Designing a minibinder against the protease Prp

The target is the ribosomal processing cysteine protease Prp from Candidatus Fermentithermobacillaceae bacterium: MVRARLLRKPAAVASGRAVLCGYVVEGHAGHGKHGSDIVCAAVSAISQTILFALQDILGESEVECRVEEGDMRVCIAPDKAAEEGPKALLKAFELGMRSIAHSYPQSVRIDDTGH

The starting design is a 75-residue minibinder: SVEEVIEHFAEAVAPALQYAYGISDEDREDYYELVLEKARELVAEEGEDDEIGVAAALARNALSIAAAVFEEKNQ

Here is the predicted structure of the unmutated complex.
Amino acid sequence: MVRARLLRKPAAVASGRAVLCGYVVEGHAGHGKHGSDIVCAAVSAISQTILFALQDILGESEVECRVEEGDMRVCIAPDKAAEEGPKALLKAFELGMRSIAHSYPQSVRIDDTGH
Amino acid sequence: SVEEVIEHFAEAVAPALQYAYGISDEDREDYYELVLEKARELVAEEGEDDEIGVAAALARNALSIAAAVFEEKNQ
């Protein structure tokens, strides 16, 4: 099971409304079964592509990132996440992961509880 | 650059497919090249011409690209 957690925090530029400002990806999609293996590839691709794009447009110092075996955490300042570019990237992460979770609900779960 | 975004996407997909299916290092290079081809086709179809738009399009379509690459290599 892969768990994708959406990180939302209040942004001053959004009048204190919570904005999507990061994500955590944990776990593995399966045991090497055919369908689960493609899910792992897709999850990895989304996670790493969005991280690279955020670092490219904001600079590495503006992107908090921790990568461990099977785990990835990415976070940027909420006011930065409210800007058009980073906002679009983080929304794309959410949409891509939700699409996978819809197609493979036993392999990917989305946690969007604001913690 | 746009090309760097596409390359990083392929670098994420190809090793994940290799791990998942026990693909040799040599065959992984073929998968990598095919991912690049599929990703470039998608980006052109979406009409994206900057890093943000390209990364977003690839993220939304990551599953279908990975599946298409695997299916083509296993025909």

The site on Prp is mostly helical and nonpolar. Ile38, Ala41, Ala42, Ala45, Ile46 and Phe52 form one stretch, with the acidic Asp37 and Asp56 toward either end, while Leu89, Ala92, Leu95, Ile100 and Tyr104 extend the surface. The binder meets it with helices 1 and 3.

All structures and binding effects here are computed predictions and may be mistaken. Each variant makes substitutions in the best binder so far, called the incumbent, and is compared with it.

1. What does V13F, in helix 1, do to the starting design? Predicted binding is weaker. Val13 only grazes the target's Ala41 and Ala45. Phenylalanine settles against Ala41, but the binder's Ala67 loses contact with the target's Ile38, suggesting that fitting the ring disturbs helix 3.

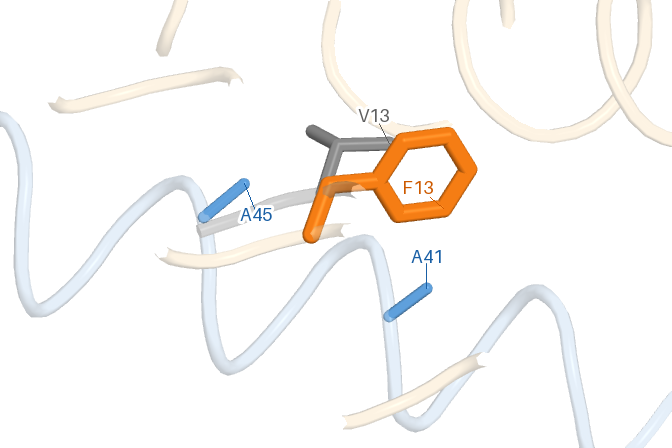
V13F beside target Ala41 and Ala45, with the old side chain gray, the new one orange and target residues blue. Here and below, any dashes link polar atoms that lie close in one sampled model; a bond that most other predictions lack is treated as absent in the text.

2. How does V13W fare at the same position? It ranks far lower, and no reliable bound arrangement emerges. Tryptophan is larger than phenylalanine and costs more, so room near the target's Ala41 and Ala45 is probably limited.

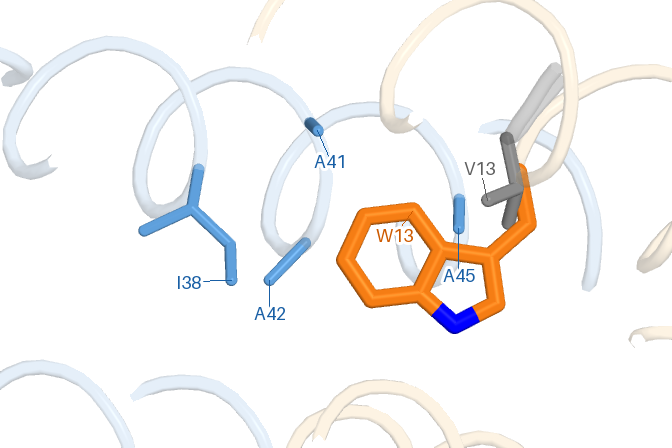
V13W with target Ile38, Ala41, Ala42 and Ala45.

3. What follows from combining F9Y in helix 1 with A59Y and F70Y in helix 3? The set is predicted to be strongly deleterious, leaving the binder's placement uncertain. In the incumbent, Phe9 rests on the target's Ala45, Ala59 nestles among its Ile46, Ile50 and Ala92, and Phe70 skims its Ile38. A ring in place of the methyl at 59 could cause crowding, though the hydroxyls added at 9 and 70 may also matter.

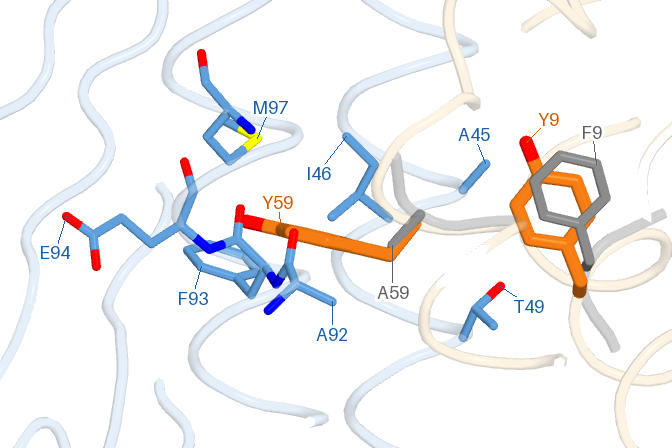
A59Y and F9Y laid onto the incumbent's pose, near target Ala45, Ile46, Thr49 and Ala92.

4. What if F9Y comes with A16R and A55L? Predicted binding is much weaker, with no dependable model of the complex. Ala16 in helix 1 ordinarily sits against the target's Ala41, and Ala55 in helix 3 lightly meets its Thr49, Ile50, Ala53 and Leu89. Both replacements add bulk, and arginine brings charge to a nonpolar contact, but no single substitution can be blamed.

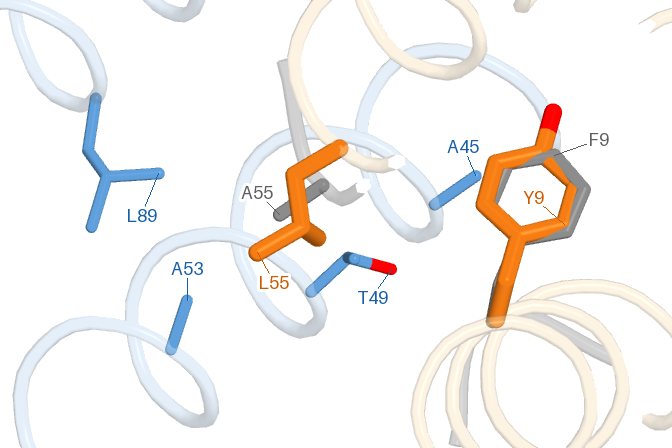
A55L and F9Y with target Ala45, Thr49, Ala53 and Leu89.

5. Where does a variant with V13A, A59E and R60M rank? It ranks far lower, and its new contacts cannot be assigned. Glutamate at 59 would put a charge among the target's Ile46, Ile50 and Ala92, a plausible penalty. Shortening Val13 and replacing Arg60, a helix 3 residue that brushes the target's Gly96, may contribute too.

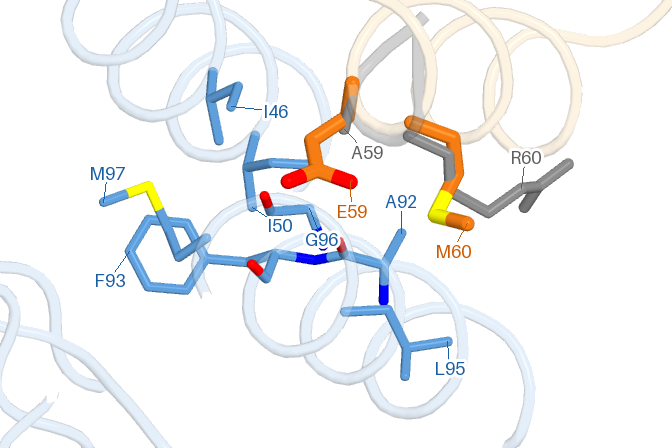
A59E and R60M near target Ile46, Ile50, Ala92 and Gly96.

6. How do S1G, E51Q and A62I affect the complex? They are predicted to destabilize it greatly, and no trustworthy pose remains. The binder's terminal Ser1 and its Glu51, in helix 3, lie near the target's Asp56, so glutamine should in principle ease charge repulsion. Any such relief is outweighed, perhaps because branched isoleucine cannot fit where Ala62 meets the target's Ala42 and Ile46.

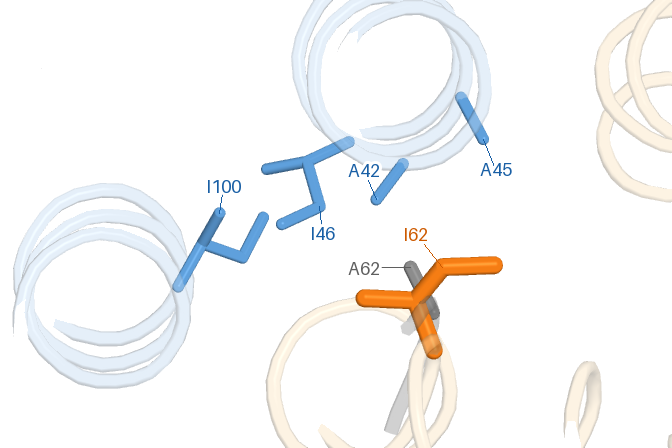
A62I with target Ala42, Ala45, Ile46 and Ile100.

7. What is the joint effect of A12N, A20L and A59I? The predicted effect is strongly negative, with the binding geometry unresolved. In helix 1, Ala12 normally contacts the target's Ala45 and Gln48, and Ala20 its Asp37. Every variant that enlarges Ala59 has fallen sharply, which suggests a tight space, although each carries other substitutions.

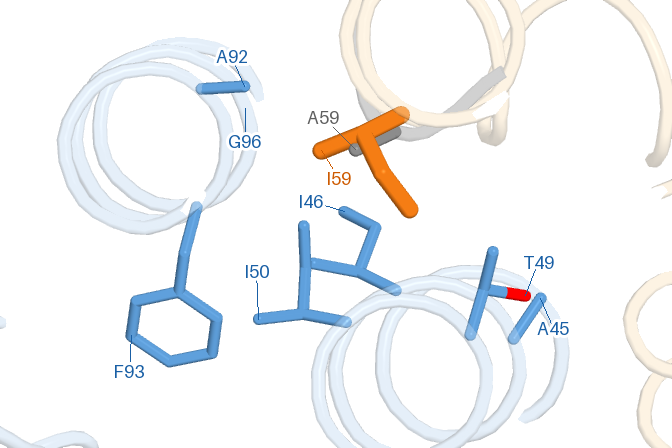
A59I amid target Ile46, Thr49, Ile50 and Ala92.

8. What does A66V, in helix 3, do by itself? Predicted binding is much stronger, and this variant becomes the incumbent. Alanine scarcely reaches the target's Ile38 and Ala41, whereas valine fits against both and against Ala42, apparently filling a nonpolar gap with its extra carbons. Other binder residues adjust: Arg60 gains contact with the target's Leu95 and Phe70 with its Ile38, while Tyr21 and Ala67 loosen their contact with that isoleucine.

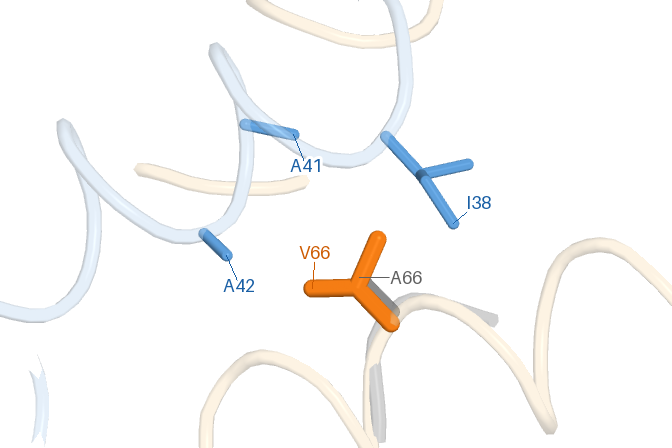
A66V with target Ile38, Ala41 and Ala42.

9. How does the design respond to A55M? The substitution is predicted to be highly deleterious, and the binder can no longer be placed with confidence. Ala55 makes only glancing contact with the target's Thr49, Ile50, Ala53 and Leu89, but light contact need not mean spare room. A space too shallow for long side chains would explain both this result and the earlier variant containing leucine here.

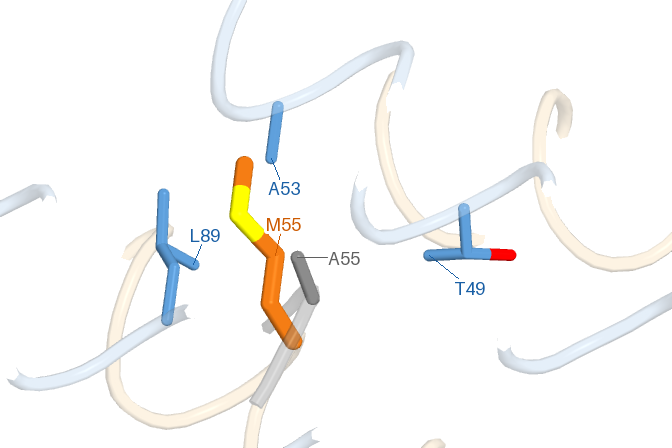
A55M beside target Thr49, Ala53 and Leu89.

10. What happens with A62N, in helix 3? Predicted binding is far weaker, without a credible bound structure. Alanine's methyl lies against the target's Ala42 and Ile46, where a larger, polar amide would probably be cramped and short of hydrogen-bond partners. The variant with nonpolar isoleucine here also fell sharply, so size may be the shared problem.

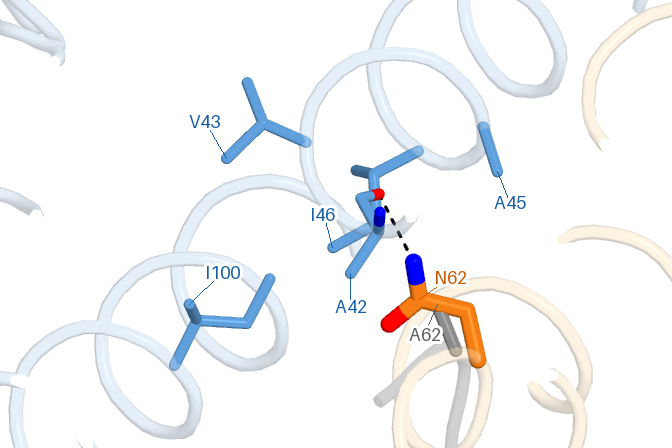
A62N near target Ala42, Ala45, Ile46 and Ile100.

11. How do V5L, A20N and E51H compare with the incumbent? The variant ranks lower. In helix 1, Leu5 keeps valine's contact with the target's Phe52 and adds its Ala53, while Asn20 stays against its Asp37. His51 trades a like-charge pairing with the target's Asp56 for a hydrogen bond. The binder's Leu58 also gains the target's Thr49, though Arg60 loses its Leu95 contact. These mostly attractive changes do not readily explain the decline.

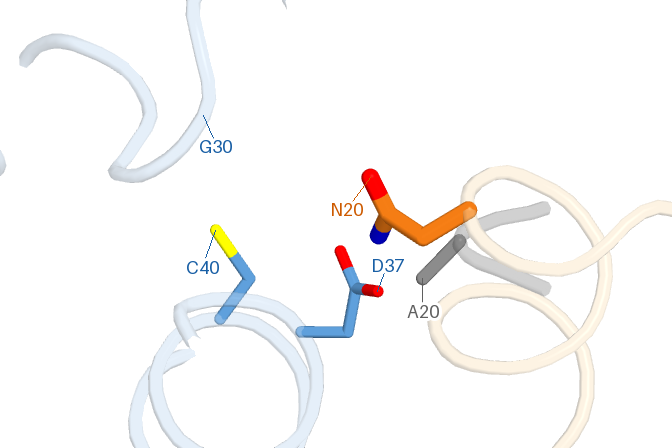
A20N with target Gly30, Asp37 and Cys40.

12. What comes of H8R in helix 1 with R60E and F70V in helix 3? They are predicted to stabilize the complex, and all three pass into the new incumbent. Each position keeps its target partners: Phe52 for residue 8, Ala92 and Leu95 for residue 60, and Ile38 for residue 70. The contacts therefore leave the gain unexplained, and the credit belongs to the set.

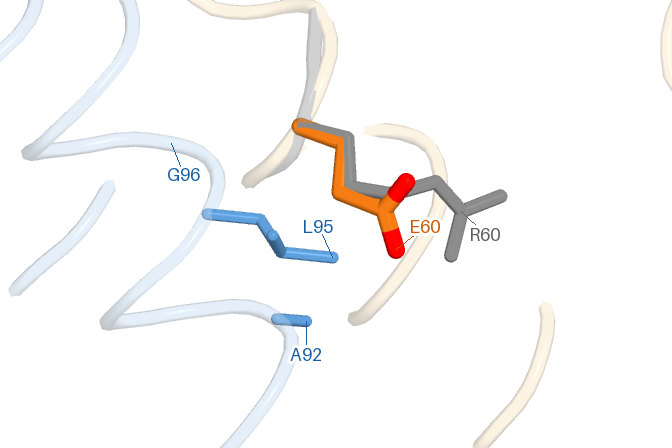
R60E beside target Ala92, Leu95 and Gly96.

13. What do L17F, L63M and V66S do together? Their predicted effect is strongly negative. Phe17, in helix 1, retains leucine's contact with the target's Ala41. Met63, in helix 3, keeps the target's Ile38, Ala42, Ile100 and Tyr104 and adds Val39. Ser66, however, hardly reaches the patch that valine covered, a likely cost given the result of A66V alone. New hydrogen bonds, from the binder's Ala12 backbone to the target's Ser44 and from the binder's Tyr21 to the target's Asp37, do not compensate.

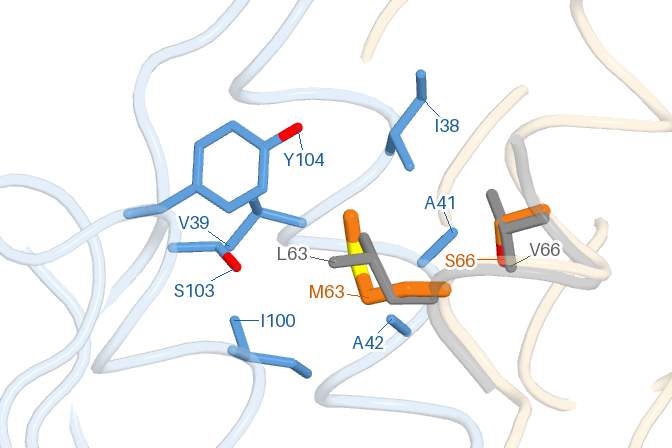
L63M and V66S with target Ile38, Val39, Ala41, Ala42, Ile100 and Tyr104.

14. What is the effect of Y21L, in helix 1? It is predicted to be neutral, so Tyr21 stays. Tyrosine skims the target's His34, Asp37 and Ile38, while leucine rests on Asp37. A nonpolar side chain presumably gains little from a charged partner at the edge of the site.

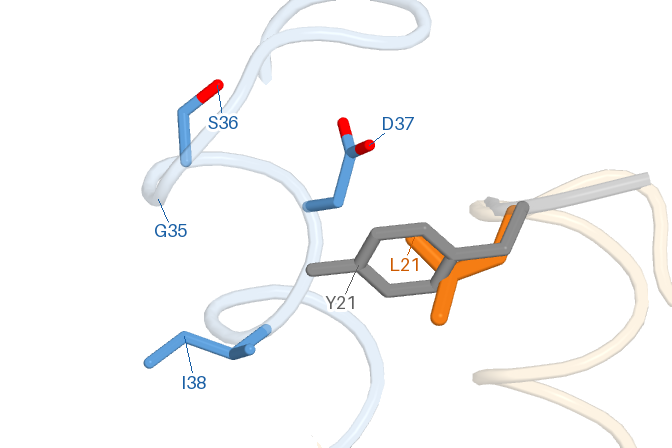
Y21L near target Gly35, Ser36, Asp37 and Ile38.

15. Where do E4D, L17F and L63I leave the design? It ranks far lower. Asp4, in helix 1, keeps the target's Phe52 and escapes the like charge of its Asp56. Phe17 and Ile63 keep their predecessors' partners, and the hydrogen bonds of variant 13 reappear, so the contacts reveal no clear cause. Both variants share L17F, making it a suspect, but isoleucine's branching near the backbone could also fit position 63 poorly.

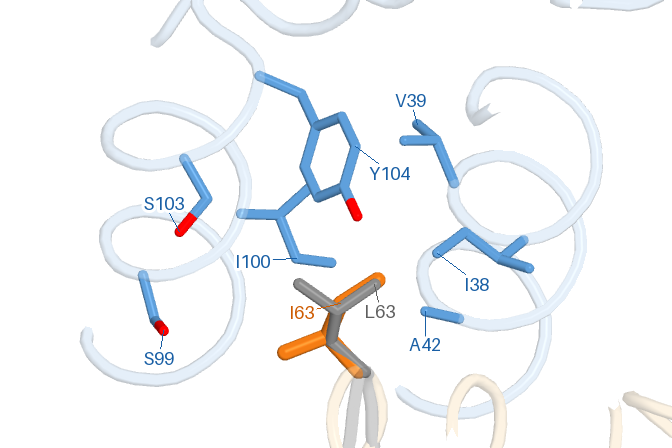
L63I among target Ile38, Ala42, Ile100 and Tyr104.

16. How does the combination of R8L, A12N and I52V fare? Predicted binding is weaker. Leu8 still meets the target's Phe52, and Asn12 adds a hydrogen bond to its Ser44 while keeping Ala45 and Gln48. The binder's Val52, in helix 3, retains the target's Ile57, Gly85 and Leu89. Valine may fill that patch less fully, or the amide may pay for shedding water, but these effects cannot be separated.

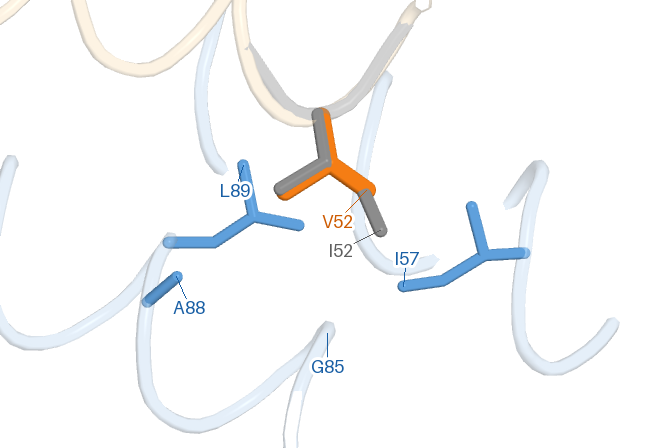
I52V with target Ile57, Gly85, Ala88 and Leu89.

17. What does A67R, in helix 3, change? Predicted binding is about the same, and the incumbent stands. Alanine just brushes the target's Ile38, whereas arginine forms a hydrogen bond to its Tyr104. The cost of ordering a long, well-hydrated side chain may cancel the benefit.

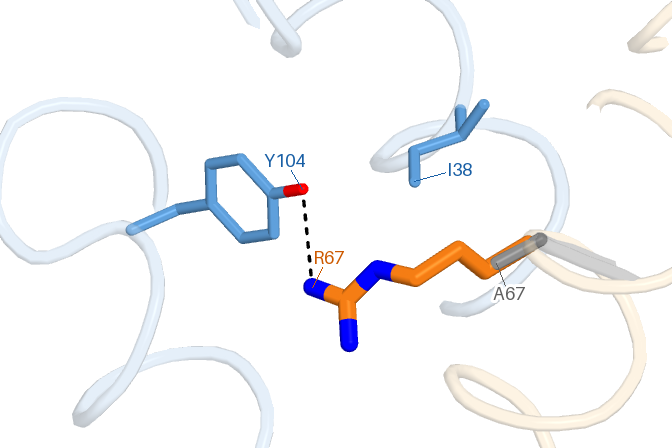
A67R beside target Ile38 and Tyr104.

The best design overall is variant 12, which carries H8R, R60E, A66V and F70V, ranks far higher than the start and has a confidently predicted interface: SVEEVIERFAEAVAPALQYAYGISDEDREDYYELVLEKARELVAEEGEDDEIGVAAALAENALSIVAAVVEEKNQ

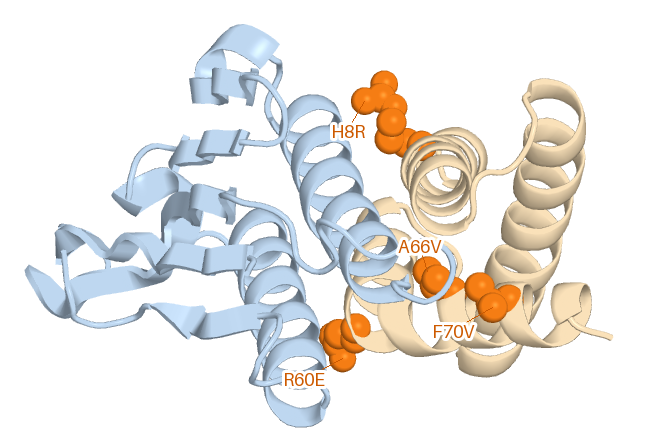
The final complex, with the target pale blue, the binder pale orange and side chains that differ from the start as orange spheres.

Against Prp, the predictions favor a closely fitted nonpolar face on binder helix 3. The clearest gain is valine at 66, covering the target's Ile38, Ala41 and Ala42. The binder's Leu63 spans the target's Ile38, Ala42, Ile100 and Tyr104, and its Ile52 covers the target's Ile57, Gly85 and Leu89, though neither position is varied alone. Alanine is favored at 55 and 62, and probably at 59, where the evidence comes only from combinations.

On helix 1, the favored design lays Phe9, Ala12, Ala16 and Leu17 along the target's Ala45 and Ala41, with residues 4, 5 and 8 around its Phe52. Arg8, Glu60 and Val70 are supported as a group, while binder positions 21 and 67 tolerate the substitutions tried. The predictions argue against aromatic rings at 13, larger or polar side chains at 55, 59 and 62, and giving up snug nonpolar packing for extra hydrogen bonds.